The target is 4-carboxymuconolactone decarboxylase.

Target sequence: MENEQLQNSTIFPLGEKVKANFVGDAYLQMVFTDATPLNTAIGNVTFAPGARNNWHSHHVGQVLLVTGGKGWYQAEGQPAQALQTGDVVNIPAHVKHWHGATKDSWFVHLAMTPGETDWLEPVEDEWFNRL

Starting nanobody, numbered sequentially along the chain: QLQLVESGGGLVQAGGSLRLSCTASGRTKQMGWFRQGPGKEREFVALINVAGGTTYYADSVKGRFTISRDNAKNTLYLQMNSLKSEDTAVYYCAANPASPGGLLGPFYWGKGTRVTVSS

Predicted complex (target, then binder):
């Protein structure tokens, strides 16, 4: 799917291309950054087919709200679980995980991230391509 | 606690076909198949979303395997055609429970059913 078609169909803006901690093309638009009253950041994250973030963990936690496309979520030691629009992922503090698009689809989610993120190693192509 | 019971495994010659079944004890959000070959880690095979019926396949099985579900029987199927020796594995049914709010829950697993593909 071309970027123009995706931009016209997304609920929130595509934003800027992410420069670090992701494999492949991903885009971020911060849609809420105020500490009050919810004390959380909310970003709109868009992944091109095959794109995903690195393994990482959160100091407080994260909630993902899937708004488009098809994706994967995987916590360390667990198999990957498929994501589709309407899915909610509650990621507890300090759980090592990754998420991103399937090989053949764009993927879009909101991320509510109230604390700091520890970025770790990339998700290797060899592993990802077995999905 | 969601319980899953697989059946349909067996011995089959290369090029042959086999159909696996899995019955779940309760309502599910997603159901799928994973497999573990000799000396290998458990790997993804196929998955279906109960709502909408969207399917996902590992590249190694696309075009040969078909995942489907009978909603009335709460039963998952895997039709395996054009079987190859590398398909030899224990096949595990997996499912997560349905949630009214869309919350993604953990997978529960069956005990597995063995598929052996002879050359």
């Amino acid at each position: 799917m071309e970027n123009e078609q995706l931009q016209n169909s997304t609920i929130f803006p595509l934003g800027e291309k992410v420069k670090a901690n992701f494999v492949g093309d991903a885009y971020l638009q911060m849609v809420f950054t105020d500490a009050t009253p919810l004390n959380t950041a909310i970003g709109n994250v868009t992944f091109a087919p095959g794109a995903r973030n690195n393994w990482h963990s959160h100091h407080v936690g994260q909630v993902l709200l899937v708004t488009g496309g098809k994706g994967w979520y995987q916590a360390e030691g667990q198999p990957a679980q498929a994501l589709q629009t309407g899915d909610v992922v509650n990621i507890p503090a300090h759980v090592k995980h990754w998420h991103g698009a399937t090989k053949d689809s764009w993927f879009v989610h909101l991320a509510m991230t109230p604390g700091e993120t520890d970025w770790l190693e990339p998700v290797e192509d060899e592993w990802f391509n077995r999905l | 606690q969601l319980q899953l019971v697989e059946s349909g495994g067996g011995l089959v010659q290369a090029g042959g076909s086999l159909r696996l079944s899995c019955t779940a004890s309760g309502r599910t959000k997603q159901m799928g198949w994973f497999r573990q070959g000799p000396g290998k880690e458990r790997e993804f095979v196929a998955l279906i979303n109960v709502a909408g019926g969207t399917t996902y396949y590992a590249d190694s099985v696309k075009g040969r395997f078909t995942i489907s579900r009978d909603n009335a029987k709460n039963t998952l199927y895997l039709q395996m055609n054009s079987l190859k020796s590398e398909d030899t594995a224990v096949y595990y049914c997996a499912a997560n429970p349905a949630s009214p709010g869309g919350l993604l829950g953990p997978f529960y697993w069956g005990k597995g059913t063995r598929v052996t593909v002879s050359s």

Nothing here is measured: the structures are computed, and each effect on binding reflects how a prediction model judges the interface.

## Candidate 1: positions 96 and 104

The first candidate changes N to H at position 96 and L to Y at position 104 of the binder. N96 only grazes target Q81, while L104 rests against Q81 and shares a backbone hydrogen bond with target V88. The pair is predicted to impair binding severely. No reliable pose emerges, and this candidate alone cannot show which substitution is responsible.

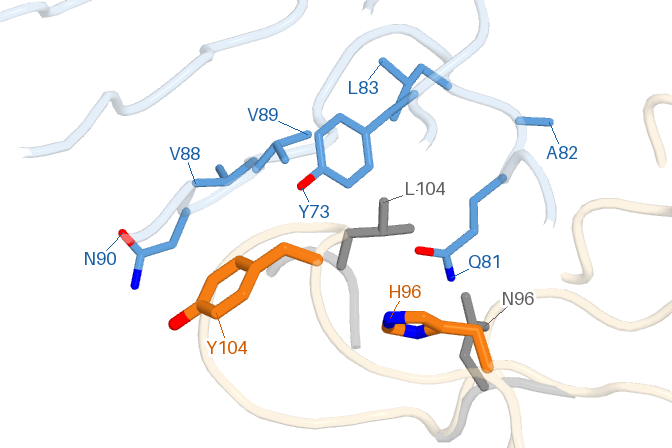
N to H at position 96 and L to Y at position 104, overlaid on the earlier pose near target Q81 and V88, with old side chains gray, new ones orange and target residues blue. Only one of the repeated predictions is pictured each time, with dashes for its possible hydrogen bonds; the text goes by what most predictions agree on, which may be fewer bonds.

## Candidate 2: positions 56 and 103

Y to K at position 56 accompanies L to F at position 103. Binder Y56 lies against target K70, A82 and T102, and binder L103 against target V88. The result is a large predicted loss, with no dependable placement of the binder. Lysine may be repelled by K70, or phenylalanine may crowd V88, but the effects cannot be separated.

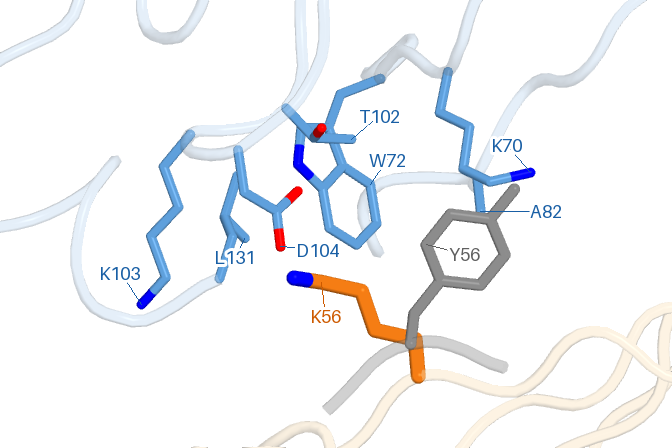
Y to K at position 56, with target K70, W72, A82 and T102.

## Candidate 3: position 102

G to F at position 102 replaces a glycine whose backbone hydrogen-bonds to that of target V88. This substitution is predicted to impair binding greatly, and the starting design remains the incumbent. The pose becomes uncertain, perhaps because a bulky ring cannot be accommodated where the two backbones meet.

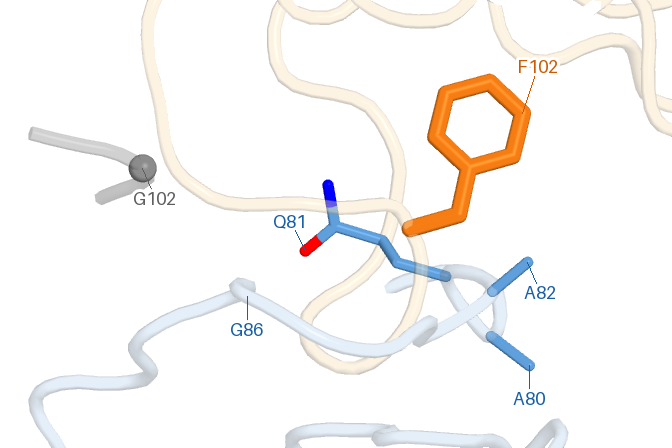
G to F at position 102, overlaid on the earlier pose near target Q81, A82 and G86.

## Candidate 4: position 102

G to N at position 102 alters the same glycine, paired with the backbone of target V88. A predicted gain follows, and this candidate becomes the incumbent. Binder N102 keeps the pairing and adds a hydrogen bond to the backbone of target G86, while binder L104 gains contact with target L83. The site seems to accept a small polar side chain that can satisfy an exposed backbone group.

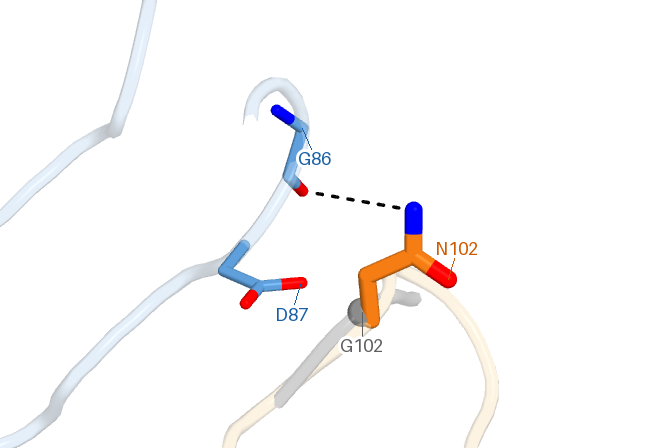
G to N at position 102, with target G86 and D87.

## Candidate 5: position 49

N to R at position 49 replaces an asparagine that touches and hydrogen-bonds to target Q84. The change is predicted to improve binding and is carried forward. Binder R49 still lies against Q84, but now hydrogen-bonds to the backbone of target A82 and forms a salt bridge with target D87. Its reach and positive charge probably explain the gain.

Other contacts rearrange: binder L47 and Y56 meet target W72, and binder N96 hydrogen-bonds to target Q81. Binder K29, L47 and L104 lose their respective contacts with target D87, A82 and L83.

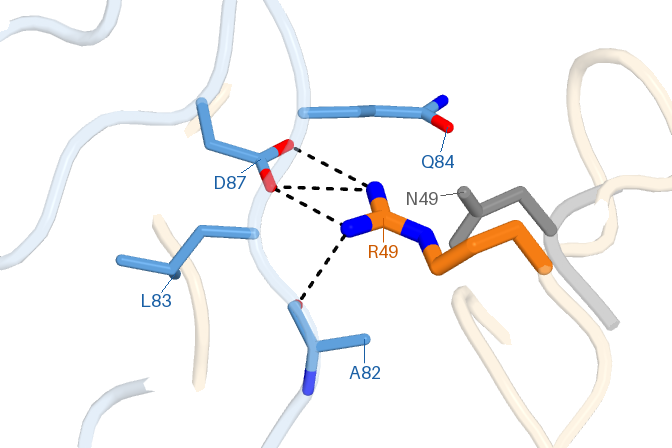
N to R at position 49, with target A82, Q84 and D87.

## Candidate 6: position 107

F to R at position 107 removes a ring that sits against target P79 and Q81. The predicted loss is large, and the complex has no trustworthy pose. Aromatic rings pack well on proline, and a flexible, charged side chain is probably a poor replacement.

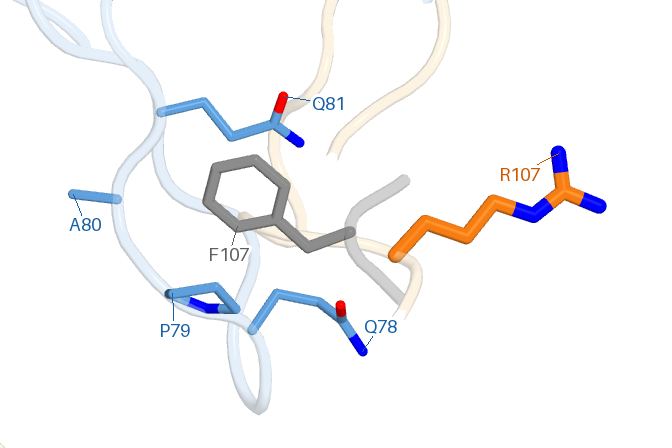
F to R at position 107, overlaid on the earlier pose near target P79 and Q81.

## Candidate 7: position 104

L to Y at position 104 now appears alone, replacing the leucine that contacts target Q81 and the V88 backbone. It is predicted to impair binding sharply. Binder Y104 makes no consistent contact with the target, and binder N102 stops packing against target G86. Tyrosine's shape or hydroxyl may suit this site poorly, which could be enough to account for candidate 1.

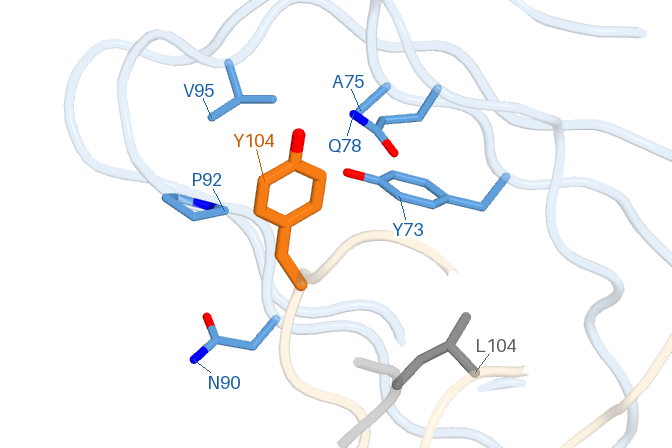
L to Y at position 104, with the old binder overlaid on the new pose near target Y73, N90 and P92.

## Candidate 8: position 96

N to T at position 96 replaces the asparagine that hydrogen-bonds to target Q81. Predicted binding is essentially unchanged, so the incumbent stays. Binder T96 only brushes Q81, binder L47 moves from target W72 to A82, and binder L104 regains target L83. The lost hydrogen bond appears either to matter little or to be offset by this packing.

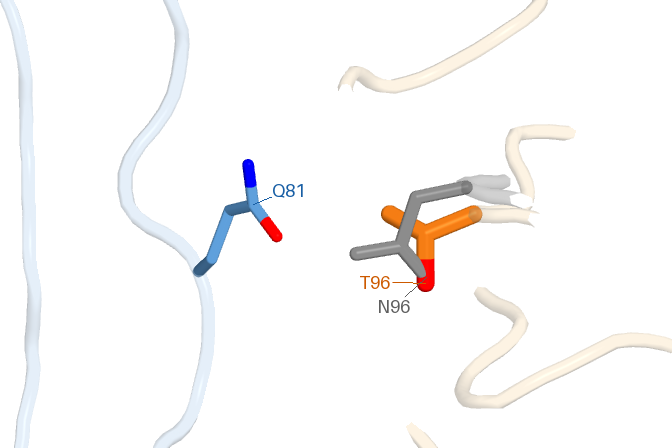
N to T at position 96, with target Q81.

## Candidate 9: positions 96 and 105

This candidate combines N to R at position 96 with G to S at position 105. Both original residues hydrogen-bond to target Q81, the glycine through its backbone. Together the substitutions bring a large predicted loss and leave the pose unresolved. Crowding around Q81 is plausible, although either could cause it.

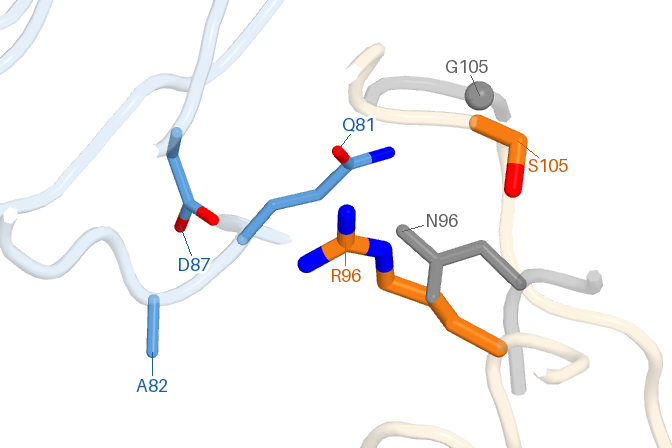
N to R at position 96 and G to S at position 105, with target Q81, A82 and D87.

## Candidate 10: position 51

A to V at position 51 enlarges a residue whose backbone hydrogen-bonds to target Q84. The predicted effect is neutral, and the substitution is not retained. Valine keeps the same bond, as might be expected of a contact that does not use the side chain.

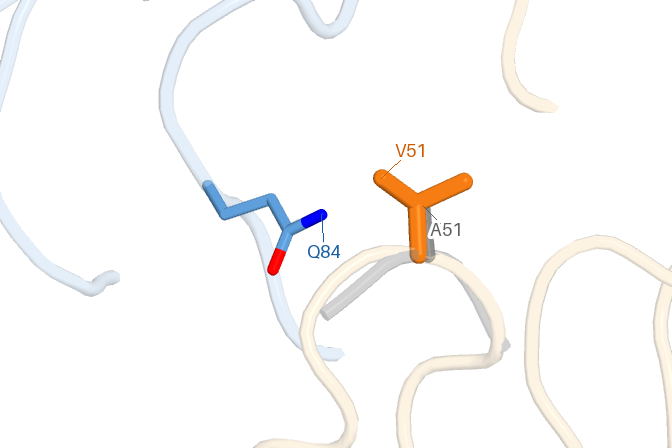
A to V at position 51, with target Q84.

## Candidate 11: positions 30 and 103

Q to F at position 30 is paired with L to V at position 103. Binder Q30 hydrogen-bonds to the backbone of target A82, and binder L103 rests on target V88 and N90. The combination is predicted to impair binding heavily, with no credible pose to inspect. Phenylalanine lacks glutamine's hydrogen-bonding amide and valine has less reach than leucine, so either or both may contribute.

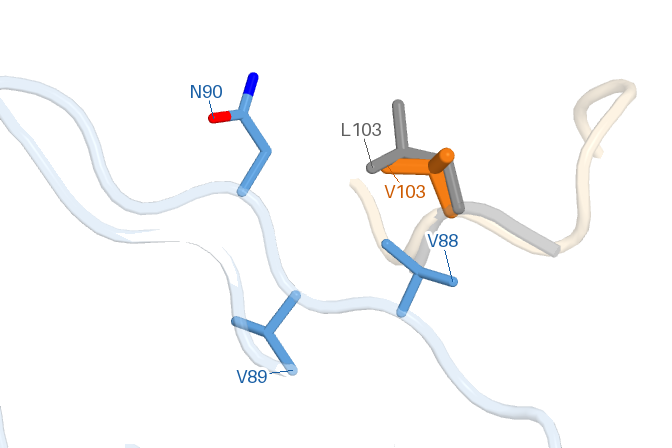
L to V at position 103, with target V88, V89 and N90.

## Candidate 12: position 47

L to R at position 47 replaces a leucine lying against target W72. The outcome is a predicted loss. Binder R47 retains that contact and adds a hydrogen bond to the backbone of target A80, while binder Q30 gains packing on target Q81 and A82. However, binder F44 and L103 lose target W72 and N90, respectively, and binder K62 approaches the like-charged target K103. These costs apparently outweigh the additions.

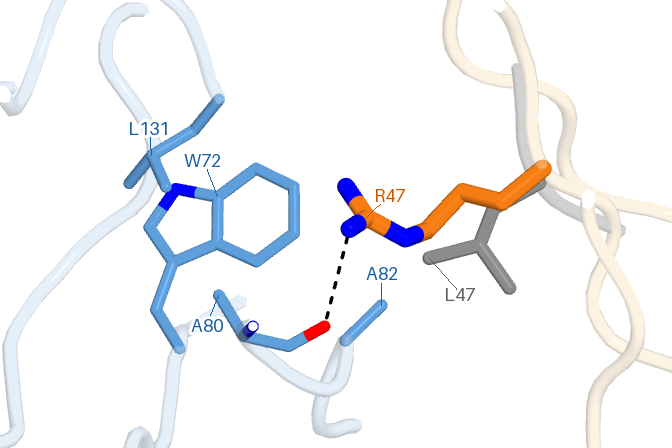
L to R at position 47, with target W72, A80 and A82.

## Candidate 13: position 49

R to K at position 49 conserves the charge of a residue that engages target A82, Q84 and D87. Lysine is predicted to impair binding. It makes the same kinds of contact with those residues, and binder Q30 gains a hydrogen bond to target Q81, so the contacts do not explain the loss.

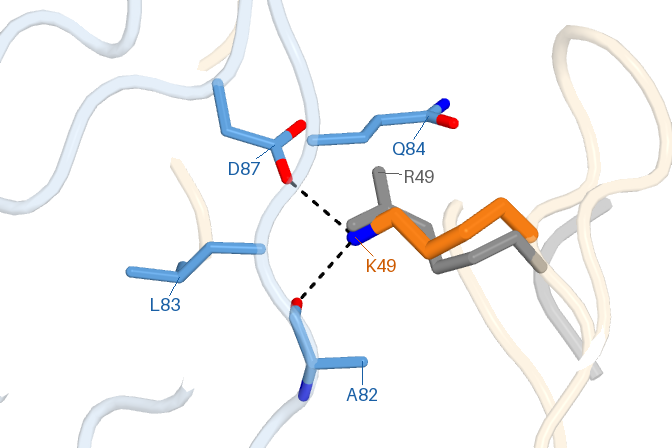
R to K at position 49, with target A82, Q84 and D87.

## Candidate 14: positions 105 and 107

G to T at position 105 comes with F to Y at position 107. The backbone of binder G105 hydrogen-bonds to target Q81, and binder F107 covers target P79 and Q81. A large predicted loss results. The binder shifts: its T105 finds no stable partner, its Y107 lies on target N21 and W119, and its L47 leaves target W72. Together with candidate 9, this suggests a need for glycine at position 105, though neither candidate isolates it.

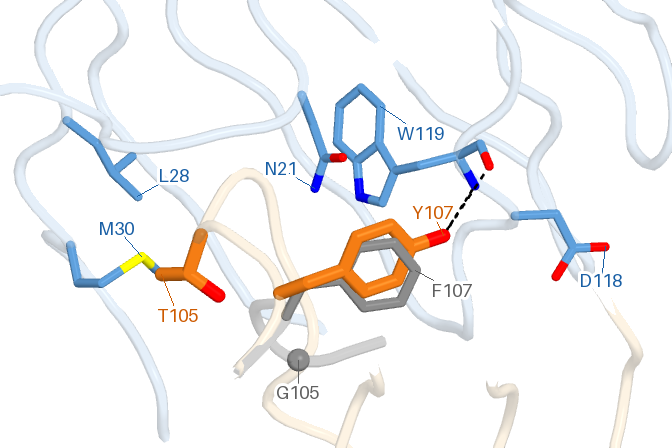
G to T at position 105 and F to Y at position 107, with the old binder overlaid on the new pose near target N21 and W119.

## Candidate 15: positions 96 and 107

N to T at position 96 returns alongside F to W at position 107. In the incumbent, N96 hydrogen-bonds to target Q81 and F107 contacts target P79 and Q81. The pair is predicted to improve binding, and both substitutions are carried forward.

Binder W107 preserves the packing and adds a hydrogen bond to the P79 backbone, while binder T96 scarcely reaches Q81. Binder K29 recovers its salt bridge with target D87 and binder Q30 engages Q81, although binder F44 loses target W72. Because threonine alone is neutral in candidate 8, the gain probably comes from tryptophan, which offers both a broad ring and a hydrogen-bond donor.

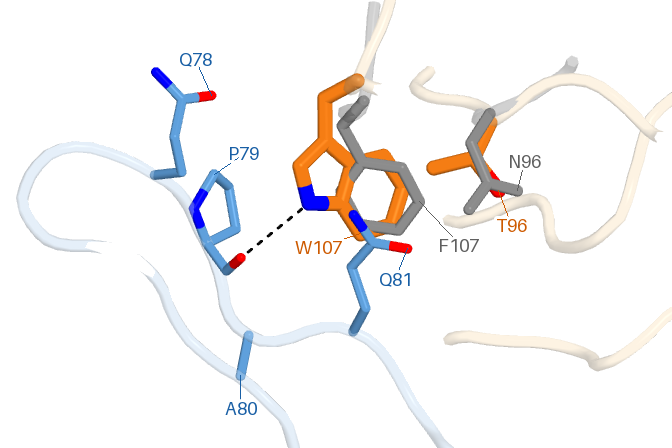
N to T at position 96 and F to W at position 107, with target Q78, P79, A80 and Q81.

## Candidate 16: positions 103 and 104

L to Q at position 103 is combined with L to W at position 104. Binder L103 touches target V88 and N90, while binder L104 sits among target Q81, L83, D87 and V89 and pairs with the V88 backbone. The candidate shows a predicted loss, and the incumbent stands.

Binder Q103 makes only glancing contact with N90, whereas binder W104 keeps leucine's neighbours, so bulk alone is unlikely to explain the earlier tyrosine result. Despite some new contacts elsewhere, binder K29 loses its salt bridge, L47 its packing on target W72, and N102 its hydrogen bond to target G86. These losses may explain the outcome, but cannot be assigned to either substitution.

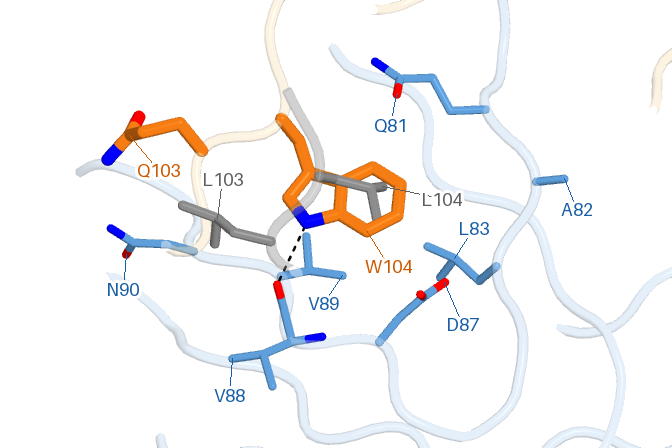
L to Q at position 103 and L to W at position 104, with target Q81, L83, V88 and N90.

## What the predictions favor

Candidate 15 ranks highest in the series, with a large predicted gain in binding over the starting design. It carries N to R at position 49, N to T at position 96, G to N at position 102 and F to W at position 107.

Final sequence: QLQLVESGGGLVQAGGSLRLSCTASGRTKQMGWFRQGPGKEREFVALIRVAGGTTYYADSVKGRFTISRDNAKNTLYLQMNSLKSEDTAVYYCAATPASPGNLLGPWYWGKGTRVTVSS

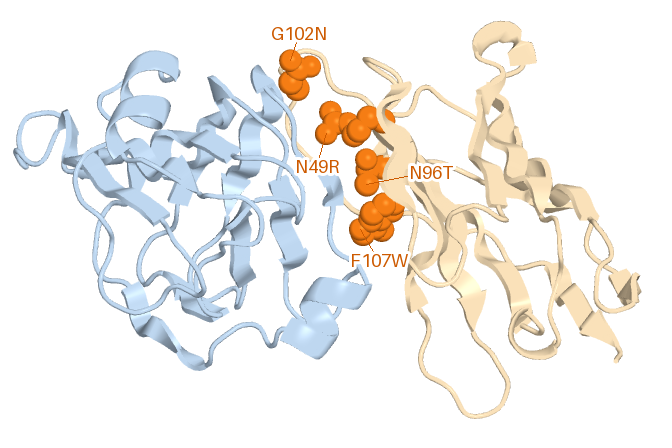
The final complex, with the target pale blue, the binder pale orange and side chains that differ from the start as orange spheres.

The predictions favor a binder that follows the target from P79 to N90 and hydrogen-bonds to its exposed backbone. Binder positions 102 and 104 pair with the strand at target V88, and the preferred loop has a small polar asparagine at 102, leucines at 103 and 104, and glycine at 105. The evidence for 103 and 105 comes only from paired substitutions. Arginine is favored at binder position 49, where it spans target A82, Q84 and D87, and tryptophan at 107, against target P79 and Q81. Leucine suits position 47 beside target W72, while positions 51 and 96 tolerate valine and threonine, respectively.

The predictions argue most strongly against phenylalanine at binder position 102, tyrosine at 104 and arginine at 107, and more moderately against arginine at 47 and lysine in place of arginine at 49. Overall, they favor side chains that add a hydrogen bond to the target backbone while preserving nearby packing and keeping like charges apart.